The target was a helix-turn-helix transcriptional regulator from Aeromonas: MNQNKPVLITEKQVVELTAVSRSTLRRWIKDPRVKFPSFVKIGPNSIRWKIDEVLSFIERQAEGVR

The starting binder was an antibody Fv: VH: EVQLLESGGGLVQPGGSLRLSCAASGLTSDRHAMTWVRQAPGKGLEWVSGIIPLLDLTYYADSVKGRFTISRDNSKNTLYLQMNSLRAEDTAVYYCAKGKGLRNYLAYWGQGTLVTVSS VL: DIQMTQSPSSLSASVGDRVTITCRSSQGIDNRLAWYQQKPEKAPQSLIYAASRLASGVPSRFSGSGSGTDFTLTISNLQPEDFATYYCQQSYNLLLTFGGGTKVEIK

Predicted structure:
Amino acid sequence: MNQNKPVLITEKQVVELTAVSRSTLRRWIKDPRVKFPSFVKIGPNSIRWKIDEVLSFIERQAEGVR
Amino acid sequence: EVQLLESGGGLVQPGGSLRLSCAASGLTSDRHAMTWVRQAPGKGLEWVSGIIPLLDLTYYADSVKGRFTISRDNSKNTLYLQMNSLRAEDTAVYYCAKGKGLRNYLAYWGQGTLVTVSS
Amino acid sequence: DIQMTQSPSSLSASVGDRVTITCRSSQGIDNRLAWYQQKPEKAPQSLIYAASRLASGVPSRFSGSGSGTDFTLTISNLQPEDFATYYCQQSYNLLLTFGGGTKVEIK
Repeated sequence: MNQNKPVLITEKQVVELTAVSRSTLRRWIKDPRVKFPSFVKIGPNSIRWKIDEVLSFIERQAEGVR
Repeated sequence: EVQLLESGGGLVQPGGSLRLSCAASGLTSDRHAMTWVRQAPGKGLEWVSGIIPLLDLTYYADSVKGRFTISRDNSKNTLYLQMNSLRAEDTAVYYCAKGKGLRNYLAYWGQGTLVTVSS
Repeated sequence: DIQMTQSPSSLSASVGDRVTITCRSSQGIDNRLAWYQQKPEKAPQSLIYAASRLASGVPSRFSGSGSGTDFTLTISNLQPEDFATYYCQQSYNLLLTFGGGTKVEIK
């Protein structure tokens, strides 16, 4: 029963994966120039990110940092 | 260099259970997915399950969801695949594989362990 | 799931030939495509990643090209040790999928 749904991760998992503070992550989310992936809501007070989009973001950041 | 070694394969009856192990050595990263890929006799490669250890994130192919459980022993750098409710179509060589970098081509493969599900 | 369609399913060629194997994805996957070589009775080995980059130790007679949905593996100057089955695999998302494989037989 695979319905082509992306793998979703929590804010805590995003913090672990990006290795930035929660406050830095919150700034990235609000700043359109950063182009951090949009979250999805899966219920009241429950947000998730598509892991593949977060991974793509991290890869773009690594390419920009020498 | 990363080395992967599978074990635990064998003959089991339908409905039975089996646990596969994959010992990893060399430089490894908790950020990279570790995965199980299987190959039925004479057939192609089929992805089964993956884990990203840093995130304690597990994910599964539909064909095994609810029957198989992937896990990792934090202290031993060992990946497991617990297989329950085995069916004849689960017969395959099971490979452990690991990515390199954040996005996941499978740079490292073990030699495989054979699981045969037969009456 | 991202479906990967690989062709041909098999081919026969002579030593020295140039062979081409194709792989098509059901959606755009950028350059997130890998190729694997599997010799009989052996585990797969990484051959190409990011569509065109050779894995460590892979001879330069192997090359990959393509982006988006259409990808090609080319073996120039085919050698006897290239007798194997070749698989493409999308690395665009964590739910991995493989092509059906191409068996290359030496005449």

The site comprised the target's loop around Val7 and Ile9, the helix bearing Gln13, Glu16 and Leu17, and the helical stretch from Ile51 to Glu59. The antibody's heavy chain reached all three regions, while its light chain lay mainly against Val7, Ile51, Asp52 and Glu59. Residues are numbered sequentially along each chain. All structures and binding effects are model predictions, and experiments might show otherwise.

The light N93I and L94Y edits together reduced predicted affinity. In CDR-L3, Asn93 had rested on target Asp52, while Leu94 had packed against target Val7 and Ile51 and hydrogen-bonded to Asp52 through its backbone. The variant could not be placed reliably, and this design alone could not separate the two edits.

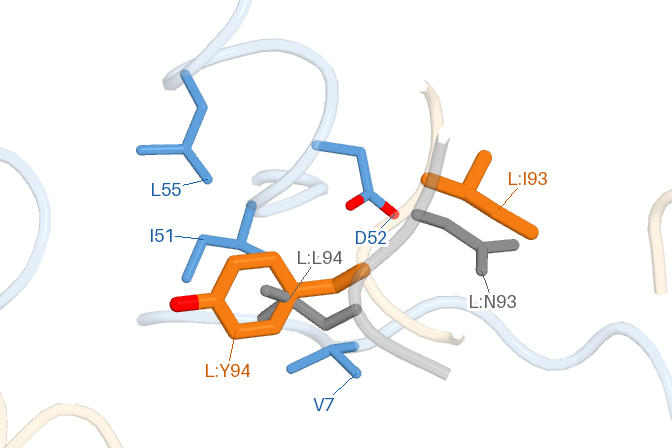
Light N93I and L94Y near target Val7, Ile51 and Asp52, with old side chains gray, new ones orange and target residues blue. In every panel, a dashed line is a polar contact in that particular model; some don't hold up in repeat predictions, and the text doesn't count them.

With light R32D, the working design remained by far the better predicted binder. Arg32 of CDR-L1 had formed a salt bridge with target Glu59. No dependable pose emerged, but aspartate would plausibly have turned that attraction into repulsion.

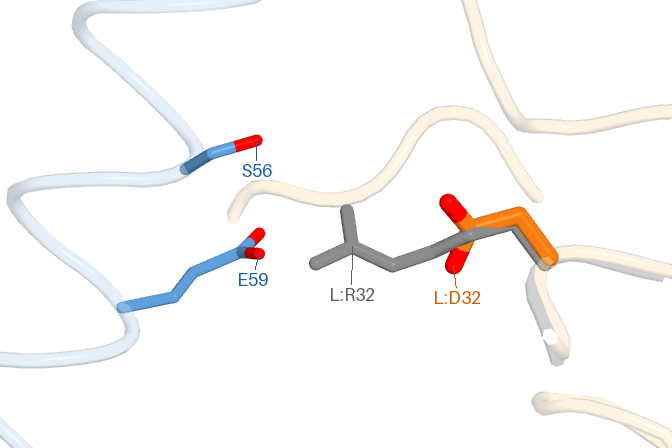
Light R32D, laid onto the earlier pose, with target Ser56 and Glu59.

The binder carrying heavy L55A fell far short of the working design in modelled binding. This CDR-H2 leucine had packed on target Gln13 and Leu17 and made a backbone hydrogen bond to Gln13. The new pose was uncertain; alanine was probably too small to cover the same surface.

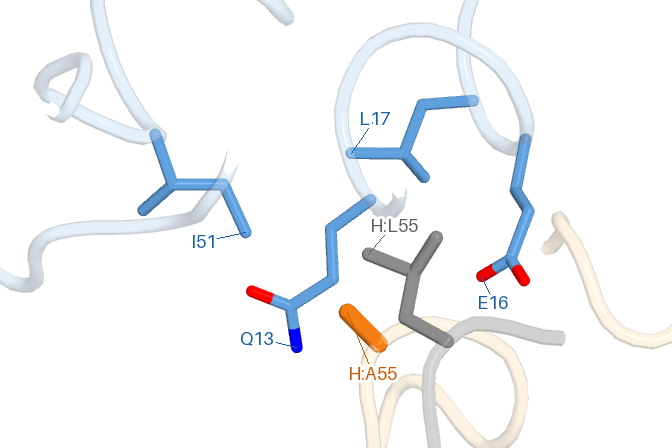
Heavy L55A with target Gln13, Glu16 and Leu17.

The heavy L55H edit greatly reduced predicted affinity, again leaving the pose unresolved. Histidine offered more bulk than alanine, but as a flat, polar ring. The patch at target Gln13 and Leu17 seemed to need leucine's shape or nonpolar character as well as its size.

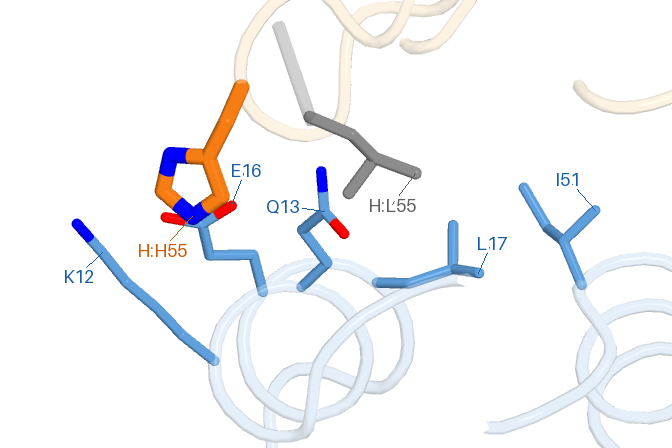
Heavy L55H, laid onto the earlier pose, with target Gln13, Glu16 and Leu17.

Pairing heavy L55F with light L95R left the working design well ahead in computed binding. The first edit put a rigid ring where leucine had met target Gln13 and Leu17; the second put a charge where a CDR-L3 leucine had met target Val7. Either could have spoiled the packing, and no reliable structure was obtained.

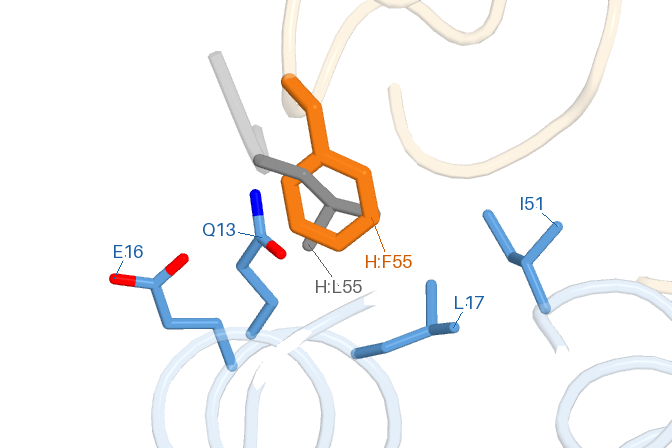
Heavy L55F with target Gln13, Glu16 and Leu17.

The binder carrying light N93I alone outperformed the working design in predicted binding and replaced it. Isoleucine packed on target Asp52 as asparagine had, and heavy Arg103 gained a salt bridge to that aspartate, perhaps helping to explain the improvement. The result also pointed to L94Y as the liability in the earlier pair, possibly because tyrosine was too bulky.

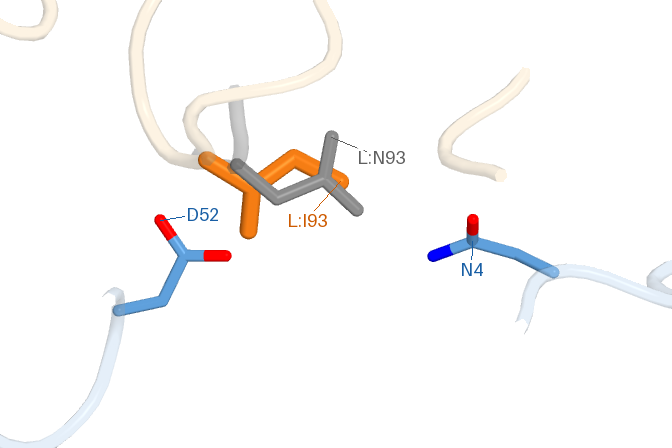
Light N93I with target Asn4 and Asp52.

The heavy R31Q and D56S edits sharply lowered predicted affinity. Arg31 of CDR-H1 had hydrogen-bonded to the backbone of target Leu17, whereas Asp56 of CDR-H2 had only grazed target Gln13. Shorter, neutral glutamine may have failed to keep the bond, but the pose was unresolved and neither edit was tested alone.

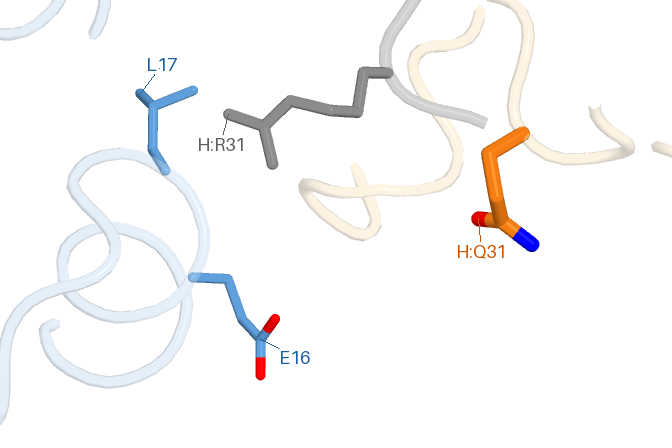
Heavy R31Q, laid onto the earlier pose, with target Glu16 and Leu17.

With light L94I, the working design was surpassed as a predicted binder, and the edit was kept. Like leucine, isoleucine packed on target Val7 and Ile51 and made the backbone hydrogen bond to Asp52. The unchanged contacts did not explain the gain, though branching nearer the backbone may have suited this nonpolar patch.

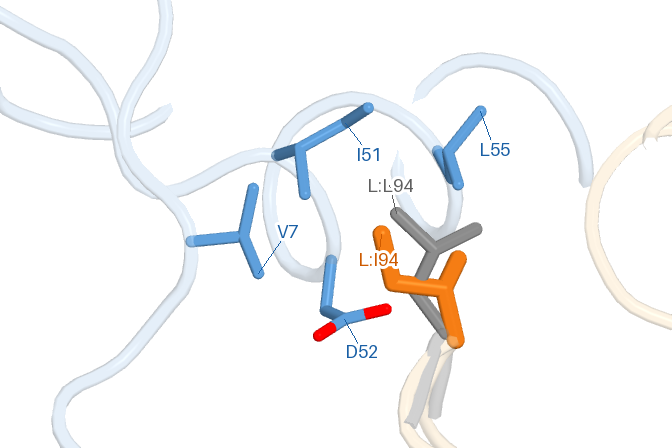
Light L94I with target Val7, Ile51 and Asp52.

The binder carrying heavy R103K badly underperformed the working design in modelled binding. Arg103 of CDR-H3 had formed salt bridges with target Asp52 and Glu59, hydrogen-bonded to Ser56 and the Asp52 backbone, and packed on target Leu55. Lysine held no stable contact, although neighbouring heavy Leu102 gained packing on target Ile58. Charge alone was apparently insufficient without arginine's broad guanidinium group, which can engage several partners at once.

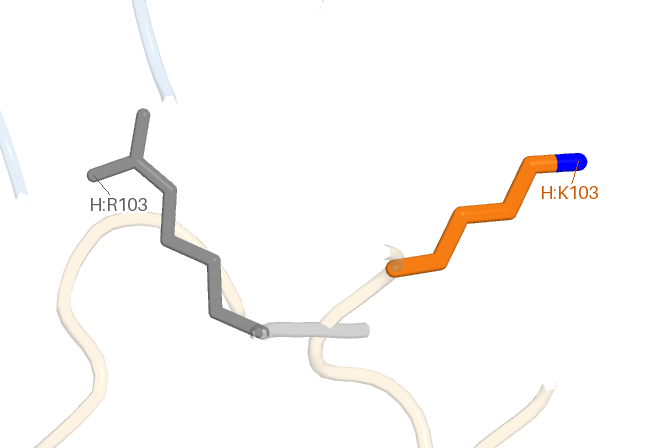
Heavy R103K, with the old binder laid onto the new pose and no target residue close enough to draw.

The heavy I52D edit caused a large drop in predicted affinity. This CDR-H2 isoleucine had only brushed target Ile51, so the loss of direct contact hardly accounted for the result, and the variant had no trustworthy pose. A carboxylate may have been costly in nonpolar surroundings, or may have disturbed the loop.

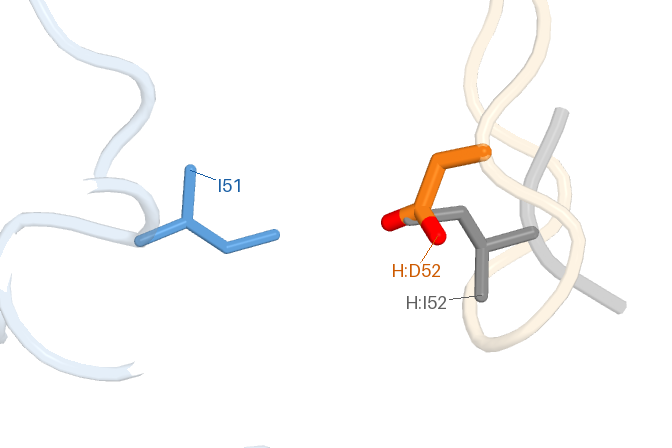
Heavy I52D with target Ile51.

With heavy L57V, the working design stayed far ahead in computed binding. Leu57 of CDR-H2 had packed on target Val7 and Ile9, while valine only skimmed these and Gln13. The binder shifted: heavy Leu102 lost target Leu55 and gained Ile58, light Ile94 gained packing on target Asp52, and heavy Arg103 lost its bonds to Asp52. A side chain one carbon shorter thus seemed to unsettle distant parts of the interface.

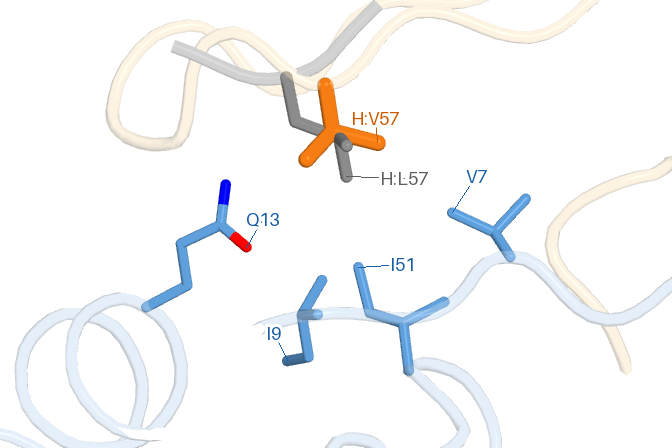
Heavy L57V with target Val7, Ile9 and Gln13.

The binder carrying heavy R103Q trailed the working design by a wide margin in predicted binding. In place of arginine's network, glutamine made only glancing contact with target Glu59. As the pose moved, the salt bridge from light Arg32 to Glu59 gave way to packing, heavy Leu57 lost target Ile9, and light Leu95 lost target Val7. Taken with lysine, this suggested that the position needed both charge and arginine's geometry.

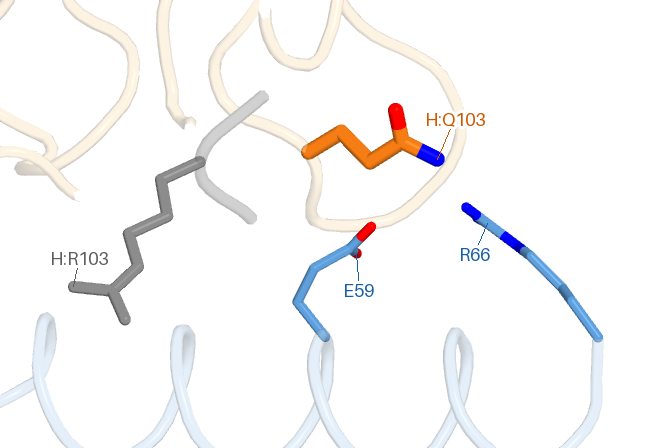
Heavy R103Q, with the old binder laid onto the new pose, near target Glu59 and Arg66.

The light R32H and Y92H edits enhanced predicted affinity, and both entered the working design. His32 replaced the salt bridge to target Glu59 with a hydrogen bond and packing, while His92 in CDR-L3, like the tyrosine before it, scarcely reached target Asp52. Heavy Leu102 gained packing on target Ile58 and Glu59. However, heavy Arg103 lost its bonds to Asp52, and light Asp30 came close to the like-charged Glu59. Closer packing may have outweighed these costs, though neither edit could be credited alone.

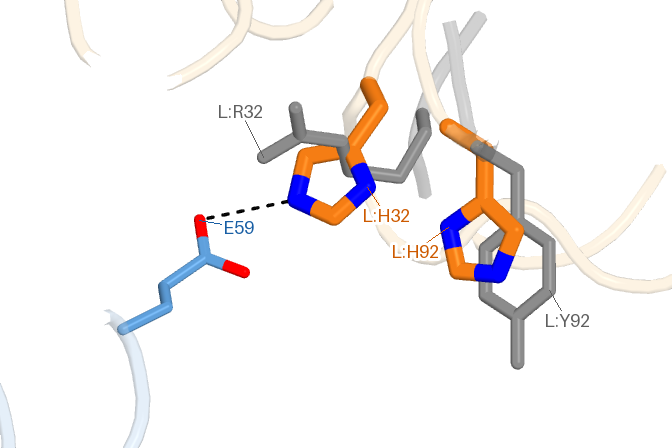
Light R32H and Y92H with target Glu59.

With heavy D56N, the working design was roughly matched as a predicted binder, and the edit was not retained. Both aspartate and asparagine lay at the fringe of target Gln13. The charge seemed unimportant here, which cast more suspicion on R31Q in the earlier pair, although serine itself was never isolated.

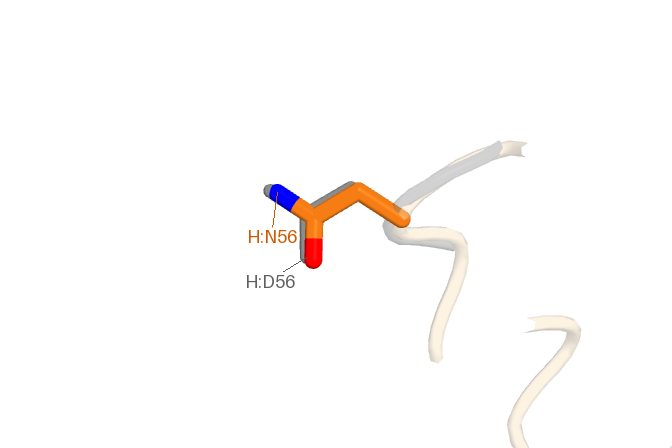
Heavy D56N, with no target residue close enough to draw.

The binder carrying heavy I52R and L55F fell far below the working design in modelled binding. Heavy Ile52 had lain just within reach of target Ile51, and heavy Leu55 had by now packed on target Glu16 as well as Gln13 and Leu17. No convincing pose was found. A long charged side chain and an aromatic ring may have crowded CDR-H2, but their separate effects remained unknown.

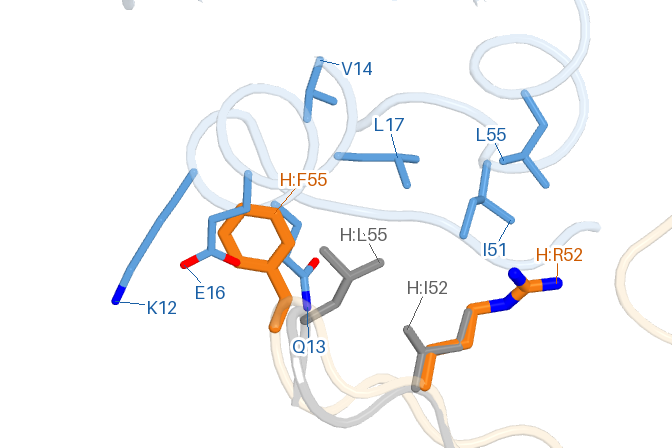
Heavy I52R and L55F, laid onto the earlier pose, with target Gln13, Glu16, Leu17 and Ile51.

The heavy L57Y edit greatly weakened predicted affinity. Tyrosine kept leucine's contact with target Val7 but lost Ile9, and heavy Leu55 lost target Glu16. Light Asp30 no longer lay close to target Glu59, but this evidently did not compensate. Since smaller valine and larger tyrosine both fared poorly, the position appeared to require a close match in shape.

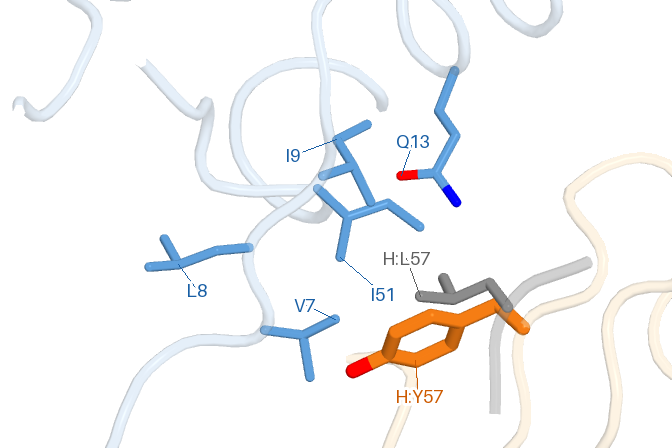
Heavy L57Y with target Val7, Ile9 and Gln13.

With heavy L102I, predicted binding was about level with that of the working design, which was left unchanged. Leu102 had packed on target Leu55, Ile58 and Glu59, whereas isoleucine kept only Glu59. The close approach of light Asp30 to Glu59 also disappeared, perhaps offsetting the lost packing.

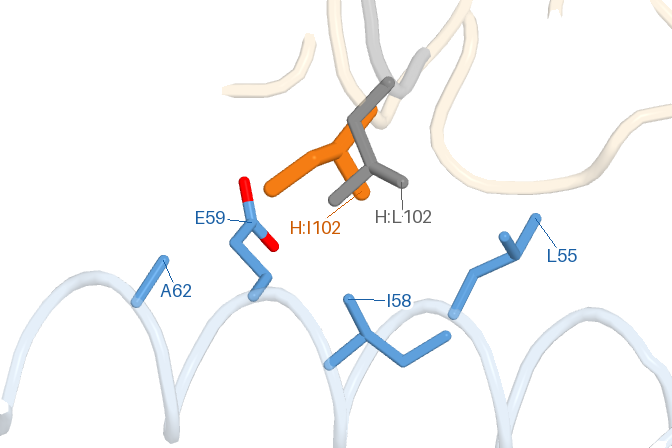
Heavy L102I with target Leu55, Ile58 and Glu59.

The binder carrying heavy L102A underperformed the working design in computed binding. Alanine kept no lasting contact with the target helix that leucine had covered. Light Asp30 again lost its proximity to target Glu59, so the difference from isoleucine suggested that some nonpolar bulk was needed at this CDR-H3 position.

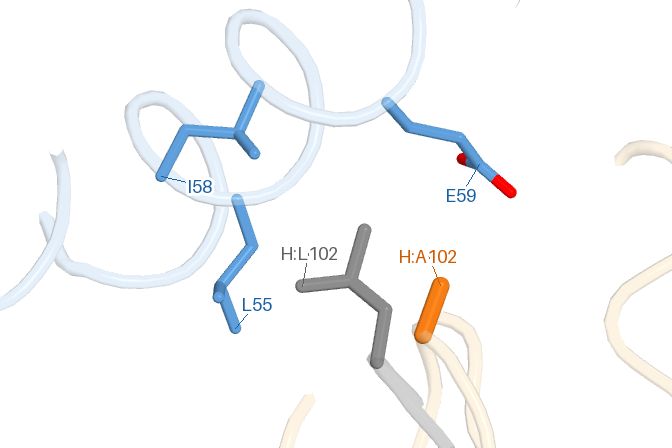
Heavy L102A with target Leu55, Ile58 and Glu59.

The best design overall carried light R32H, Y92H, N93I and L94I with the original heavy chain. It was predicted to bind far better than the starting antibody, through a confidently modelled interface.

Its sequence was: VH: EVQLLESGGGLVQPGGSLRLSCAASGLTSDRHAMTWVRQAPGKGLEWVSGIIPLLDLTYYADSVKGRFTISRDNSKNTLYLQMNSLRAEDTAVYYCAKGKGLRNYLAYWGQGTLVTVSS VL: DIQMTQSPSSLSASVGDRVTITCRSSQGIDNHLAWYQQKPEKAPQSLIYAASRLASGVPSRFSGSGSGTDFTLTISNLQPEDFATYYCQQSHIILLTFGGGTKVEIK

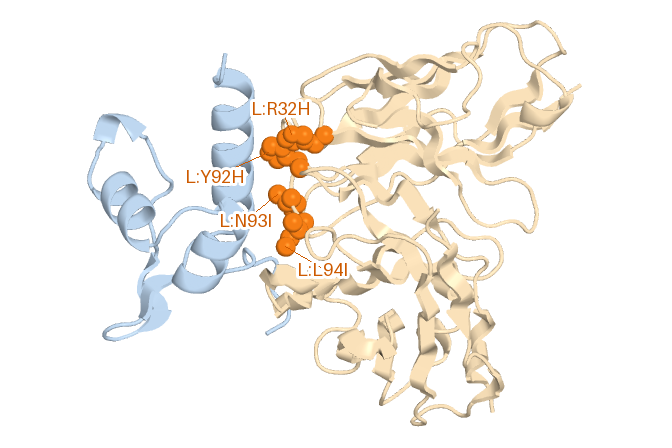
The final complex, with the target pale blue, the binder pale orange and side chains that differ from the start as orange spheres.

The predictions favored closely fitted aliphatic side chains on this target's nonpolar surfaces: heavy Leu55 against target Gln13, Glu16 and Leu17, heavy Leu57 against Val7 and Ile9, and light Ile94 against Val7 and Ile51, with light Leu95 also covering Val7. Isoleucine was preferred to asparagine at light 93, beside target Asp52, and heavy 102 accepted leucine or isoleucine near target Glu59. The favored polar contacts came from heavy Arg103, spanning target Ser56 and Glu59, and from a hydrogen-bond donor at light 32 facing Glu59, best as histidine alongside light His92. Heavy Arg31, bonded to the target Leu17 backbone, also appeared worth keeping.

The predictions disfavored an acid at light 32 or heavy 52, lysine or glutamine at heavy 103, and smaller side chains at heavy 55, 57 or 102. Rings were likewise disfavored at heavy 55 and 57, and probably at light 94.